Q: The target is the archaeal DNA-directed RNA polymerase subunit Rpo3: MEITIIHKQENIIHFLVEGVDVAFANALRRTMLTRLPAMAIDEVLVLENTSVMYDEMLAHRLGLIPLITDLDSYNLPENCDCEGKGCSLCQCTLTLEEETGDEEKIIYSRDLTSQDPKVIPTSGDIPIVKLAPNQRLIVEAYARLGKGVENAKFQPVSTVSYKYVPIVEVNKKTCNQCGDCVDVCPKNIFLIDGDTISTQNTLDCSLCEACVEVCEPGAITIDSKKDTFFFKVESTGSLSPEDIVEKSSELLKERIRLALDYANSL

The starting binder is a nanobody: EVQLVESGGGLVQPGGSLTLSCAASGFTSDPLFMAWYRQAPGKKRELVAAIVLDVVTDYMDSVKGRFTISRDNAKNSVYLQMNSLRAEDTAVYYCARMDEDDDYSDSWGQGTLVTVSS

Computed backbone of the complex, before any changes:
Amino acid sequence: MEITIIHKQENIIHFLVEGVDVAFANALRRTMLTRLPAMAIDEVLVLENTSVMYDEMLAHRLGLIPLITDLDSYNLPENCDCEGKGCSLCQCTLTLEEETGDEEKIIYSRDLTSQDPKVIPTSGDIPIVKLAPNQRLIVEAYARLGKGVENAKFQPVSTVSYKYVPIVEVNKKTCNQCGDCVDVCPKNIFLIDGDTISTQNTLDCSLCEACVEVCEPGAITIDSKKDTFFFKVESTGSLSPEDIVEKSSELLKERIRLALDYANSL
Amino acid sequence: EVQLVESGGGLVQPGGSLTLSCAASGFTSDPLFMAWYRQAPGKKRELVAAIVLDVVTDYMDSVKGRFTISRDNAKNSVYLQMNSLRAEDTAVYYCARMDEDDDYSDSWGQGTLVTVSS
Repeated sequence: MEITIIHKQENIIHFLVEGVDVAFANALRRTMLTRLPAMAIDEVLVLENTSVMYDEMLAHRLGLIPLITDLDSYNLPENCDCEGKGCSLCQCTLTLEEETGDEEKIIYSRDLTSQDPKVIPTSGDIPIVKLAPNQRLIVEAYARLGKGVENAKFQPVSTVSYKYVPIVEVNKKTCNQCGDCVDVCPKNIFLIDGDTISTQNTLDCSLCEACVEVCEPGAITIDSKKDTFFFKVESTGSLSPEDIVEKSSELLKERIRLALDYANSL
Repeated sequence: EVQLVESGGGLVQPGGSLTLSCAASGFTSDPLFMAWYRQAPGKKRELVAAIVLDVVTDYMDSVKGRFTISRDNAKNSVYLQMNSLRAEDTAVYYCARMDEDDDYSDSWGQGTLVTVSS
């Protein structure tokens, strides 16, 4: 297996996975969605709340705020020596203490004060609740690692998809340079380059074969690499896209190893 | 209650082919692994082929290149395609499955008999 990064920006990574079959590609996608942990607020202690938003809705909204996550600094509760009782190795406390005078105020994610400066909202601009005049909000929020299989709030990815890598070829001897393929391709794979038809951005091809159907001479061939997949992953911001790929690959390999050990023990 | 039912065995000549099937019922989550084992008379049961998380196939050395494990999640079934059969492949074949929630059958089924003889 070999991974090649095609494009990377703050919360997005596009990459190729080579030397695997579709079963592996799908298992990697599912691992990112369901098994890779992230920090999220899980329990909320409401000390005072005179806002118009009732306590259960407030707690739900706090849980949906993506938190920056350091997988090396925290244990999953089930793997922690405290047995999930909320020690400093598995739990982080965030507090929110706001009070209004005569003016209303919108409370944002940046108003949360974290016990650990590394565990903070990915954006400070997420609105939580609006306080009317003479209202108070005092809460303690307890964040921990969790997995997407338990609750979607713990998912570190907002999207993950893969497809086969396309192979698009134009036979220059057979092509009559009519340009019908250029006109029909919804992904703009084909272009006129002087007297010839050439291809561009072939990773964008959807394998729809509209170009093959309009090409009267039959000059166009569409195929796919059978052992190579193009992944697009978008992070919630809780984990870097590079960490998502690396840690998910490690998790998948370990699960495979454990399952084979079990099979051989029967 | 989880159950595994093997089928597809029979009498075949050396060099012939068979497809074994294993129908699973009572499981509530996706399989972690599925596998085929075999037991010849007077011998220990041995792992023949395994498929793990839809990604890894593993085969005993004597069947590599001749046997193929596959599965059909829509039919909740696992298959063993056996080609180029030899007399030493004669055995009762059993399947096994463990789900991601650690559900498994704690007893072997009846199995399906494969006899390779001229």

Where do they meet?

A: Mainly on two helical stretches of the target, Ala23 to Arg35 and Leu252 to Asn264. These offer hydrophobic side chains such as Phe24, Ile256 and Leu260, along with Arg30, Arg35 and Arg255, while a neighboring loop carries Asp21. Numbering is sequential along each chain, with no antibody scheme. All structures and binding changes here are computed predictions, not laboratory measurements.

Q: The first trial changes binder Asp30 to Leu in CDR1, where the aspartate forms a salt bridge with target Arg30. Tell me what that does to affinity.

A: Leaves it about unchanged in the prediction, so Asp30 stays. Leucine rests against target Asn26, and binder Asp101 takes over the bridge to Arg30, which may offset the loss.

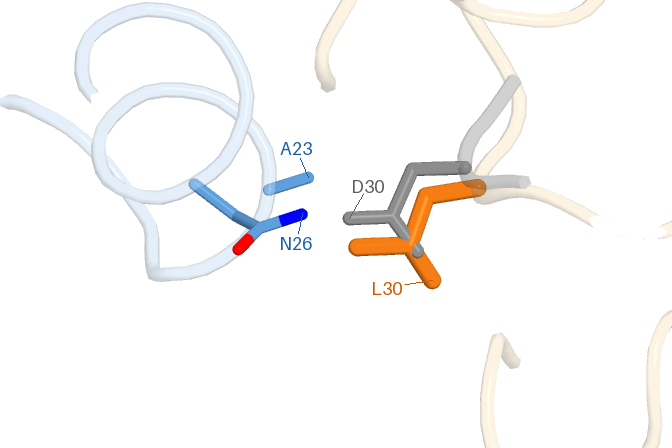
Binder Asp30 to Leu near target Ala23 and Asn26, with the old side chain gray, the new one orange and target residues blue. The close-ups each come from a single predicted structure, whose polar contacts are dashed; only those that persist from model to model count as bonds in the text.

Q: Binder Leu53, in CDR2, lies against target Ile256. What happens to binding in the Leu53 to Asp variant?

A: It likely goes down, and leucine is retained. The variant cannot be placed reliably, but a charge beside that hydrophobic surface is plausibly costly.

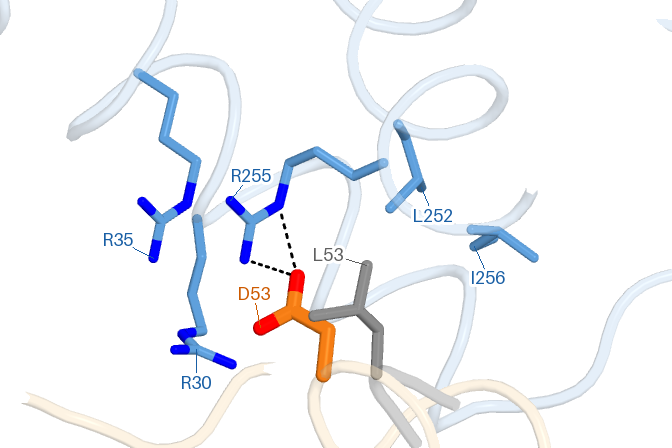
Binder Leu53 to Asp, with target Leu252, Arg255 and Ile256.

Q: Binder Leu32, in CDR1, contacts target Ala259. Is binding gained or reduced with Leu32 to Asp?

A: Neither; predicted binding is similar, so leucine remains. Aspartate forms a salt bridge with target Arg255, perhaps repaying the lost hydrophobic contact.

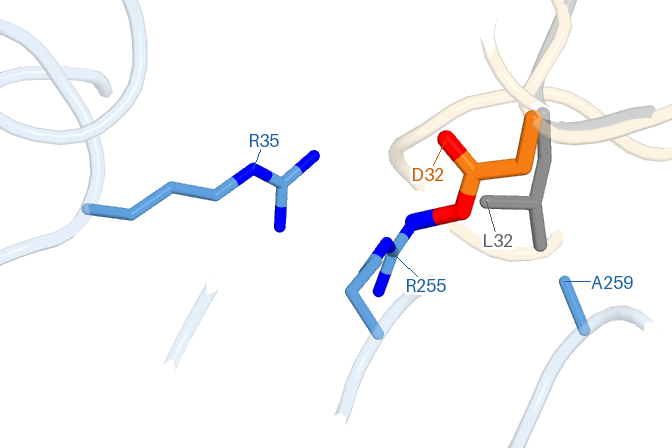
Binder Leu32 to Asp, with target Arg35, Arg255 and Ala259.

Q: Binder Val52, in CDR2, sits against target Ile256, Ala259 and Leu260. Tell me what Val52 to Ala does to affinity.

A: Lowers it, as modelled, so valine stays. The new contacts are uncertain, but alanine is probably too short to cover that patch.

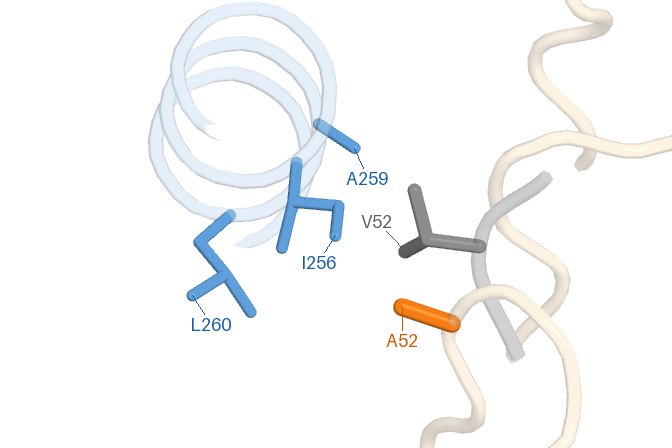
Binder Val52 to Ala, with target Ile256, Ala259 and Leu260.

Q: Back to binder Asp30 and its bridge to target Arg30. What happens with Asp30 to Glu?

A: Binding likely stays put, and the substitution is dropped. Glutamate only grazes target Asn26 and Arg30. Elsewhere, binder Tyr37 and Glu100 gain packing against target Ala263 and Ala27, while binder Asp54 nears the like-charged target Asp21. The original bridge appears dispensable.

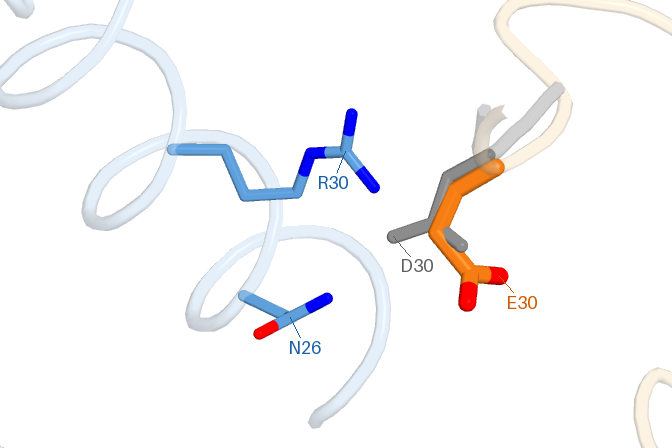
Binder Asp30 to Glu, with target Asn26 and Arg30.

Q: Is binding gained or reduced with Val52 to Trp, enlarging the binder residue that meets target Ile256, Ala259 and Leu260?

A: Sharply reduced, by prediction, so valine stays. No dependable binding arrangement emerges; the indole is probably too bulky for the space.

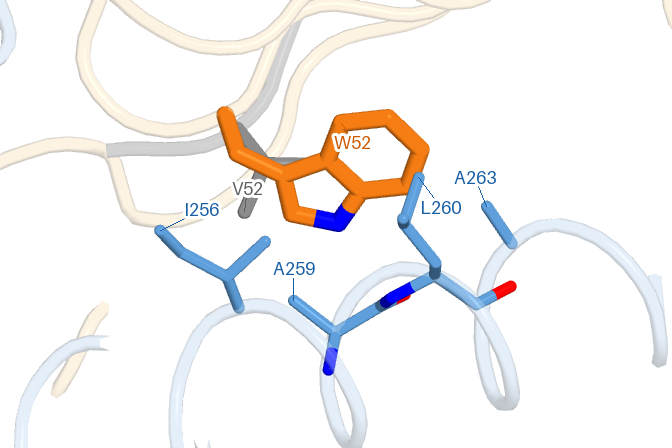
Binder Val52 to Trp, overlaid on the earlier pose, with target Ile256, Ala259, Leu260 and Ala263.

Q: Binder Val55, in CDR2, touches target Ala23 and Phe24. Tell me what Val55 to Leu does to affinity.

A: Leaves predicted affinity much the same, so it is not adopted. Leucine contacts just Phe24, its extra length apparently reaching nothing new.

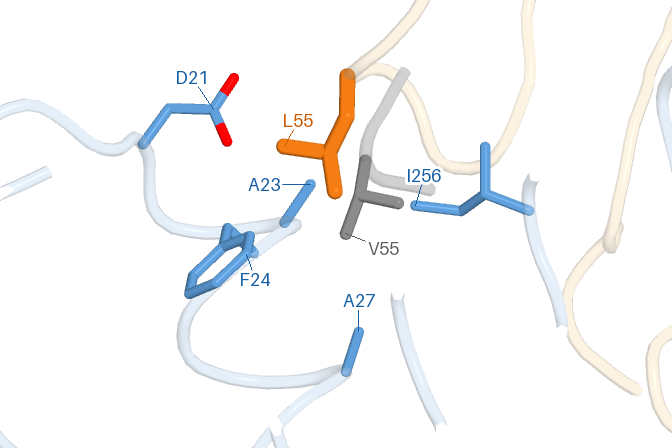
Binder Val55 to Leu, with target Ala23, Phe24 and Ile256.

Q: Next door, binder Asp54 only brushes target Ala23. What happens to binding with Asp54 to Trp?

A: It likely holds level, and the start remains the best design so far. Tryptophan leans on target Asp21, which gains a salt bridge to binder Arg71, and binder Leu53 meets target Phe24. Binder Asp30 loses its bridge, but why these changes yield no net gain is unclear.

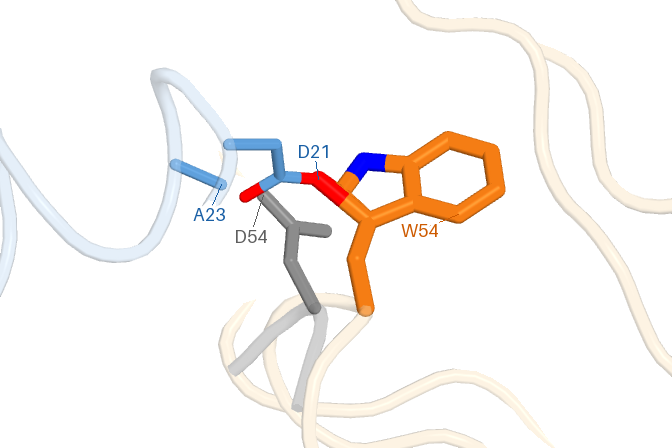
Binder Asp54 to Trp, with target Asp21 and Ala23.

Q: Binder Phe33, in CDR1, rests on target Tyr262 and Ala263. Is binding gained or reduced with Phe33 to Met?

A: Gained, in the prediction, making this the best design so far. Methionine keeps both contacts and adds target Ala259, while binder Tyr37 settles against Ala263. A flexible chain may follow the helix surface better than a rigid ring.

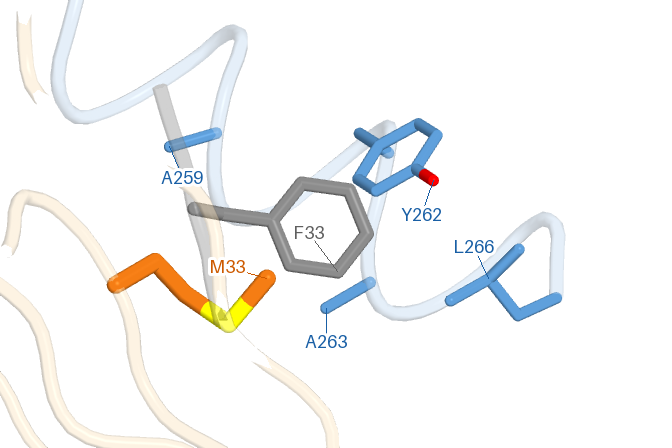
Binder Phe33 to Met, with target Ala259, Tyr262 and Ala263.

Q: With Met33 in place, binder Val52 contacts target Ile256 and Leu260. Tell me what Val52 to Trp does to affinity now.

A: Lowers predicted affinity steeply, so it is discarded. Again the binder has no trustworthy placement, suggesting that Met33 opens no room for tryptophan.

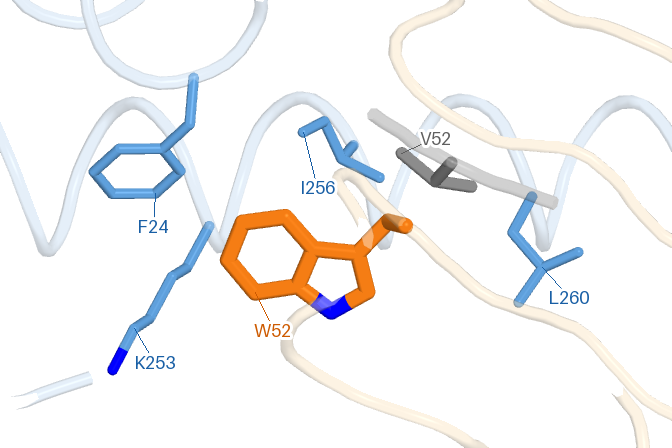
Binder Val52 to Trp, with target Phe24, Lys253, Ile256 and Leu260.

Q: Binder Leu32 now touches target Arg255 and Ala259. What happens to binding with Leu32 to Phe?

A: It likely goes up, and Phe32 is carried forward with Met33. The ring keeps those partners and reaches target Leu252 and Ile256, probably burying more hydrophobic surface. Among other shifts, binder Met33 trades target Tyr262 for Leu260, and binder Tyr104 replaces Trp108 against target Leu266.

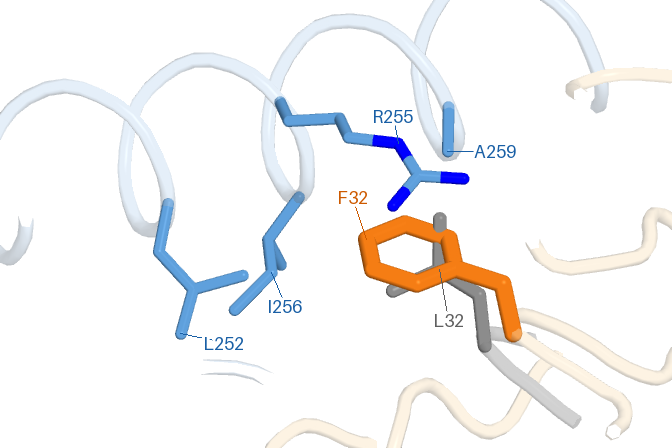
Binder Leu32 to Phe, with target Leu252, Arg255, Ile256 and Ala259.

Q: Binder Asp54 now lies near the negative charge of target Asp21, and binder Val55 touches target Phe24. Is binding gained or reduced with Asp54 to Asn and Val55 to Phe together?

A: Gained, as computed, and both join the best design so far. Asparagine hydrogen-bonds to Asp21, while phenylalanine nestles among target Met1, Val20, Phe24 and Ile256. Less repulsion and broader packing could both help, but this trial cannot separate them.

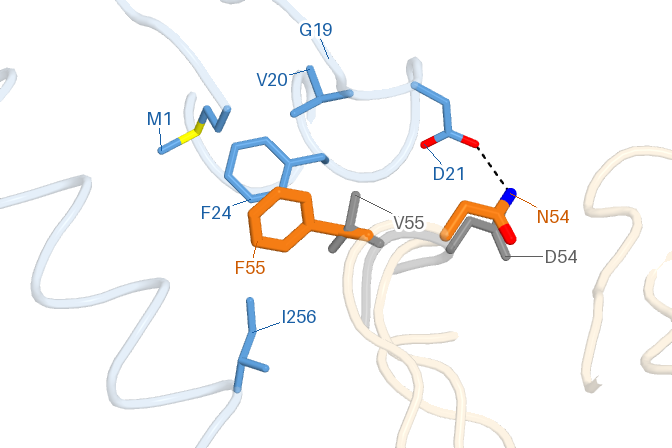
Binder Asp54 to Asn and Val55 to Phe, with target Met1, Val20, Asp21, Phe24 and Ile256.

Q: Binder Asn54 both lies against target Asp21 and hydrogen-bonds to it. Tell me what Asn54 to Tyr does to affinity.

A: Lowers it greatly in the prediction, so asparagine stays. Tyrosine touches target Asp21 and Ala23 without the hydrogen bond, and binder Phe55 loses target Met1, Val20 and Ile256. New contacts elsewhere do not compensate. Since tryptophan is tolerated here beside Val55, the trouble may be displacement of Phe55 more than bulk alone.

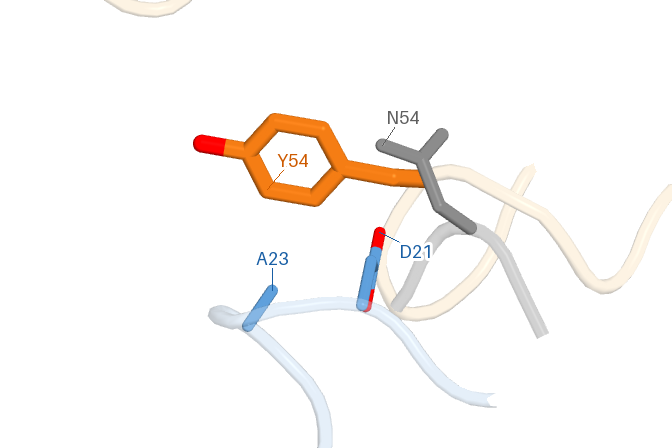
Binder Asn54 to Tyr, with target Asp21 and Ala23.

Q: What happens to binding with Asn54 to Thr, at that same contact with target Asp21?

A: It likely goes down, and Asn54 is kept. Threonine preserves the hydrogen bond but not the packing, and binder Phe55 loses target Met1 and Ile256. The bond alone seems insufficient.

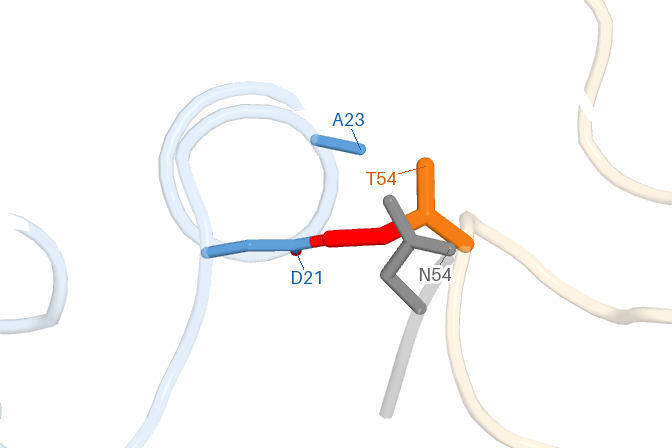
Binder Asn54 to Thr, with target Asp21 and Ala23.

Q: Which design is best overall?

A: The one combining Leu32 to Phe, Phe33 to Met, Asp54 to Asn and Val55 to Phe. Its interface is confidently modelled, and it is predicted to bind far better than the start.

Its sequence is: EVQLVESGGGLVQPGGSLTLSCAASGFTSDPFMMAWYRQAPGKKRELVAAIVLNFVTDYMDSVKGRFTISRDNAKNSVYLQMNSLRAEDTAVYYCARMDEDDDYSDSWGQGTLVTVSS

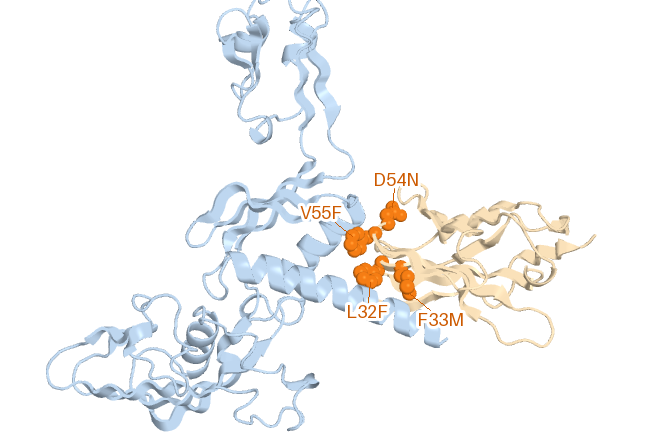
The final complex, with the target pale blue, the binder pale orange and the substituted side chains as orange spheres.

Q: What does this target want from a binder?

A: The predictions favor fitted hydrophobic cover around target Ile256, Ala259 and Leu260. On the binder, that means an aromatic ring at 32, flexible methionine at 33, compact valine at 52 and leucine at 53. They also favor Asn54, hydrogen-bonded to target Asp21, paired with Phe55 reaching toward target Met1 and Val20. In CDR3, binder Glu100 and Asp102 form salt bridges with the target's arginines, though no trial varies them. Binder position 30 looks tolerant. The predictions argue against alanine or tryptophan at 52, a negative charge at 53, and substitutions at 54 that loosen the packing of Phe55.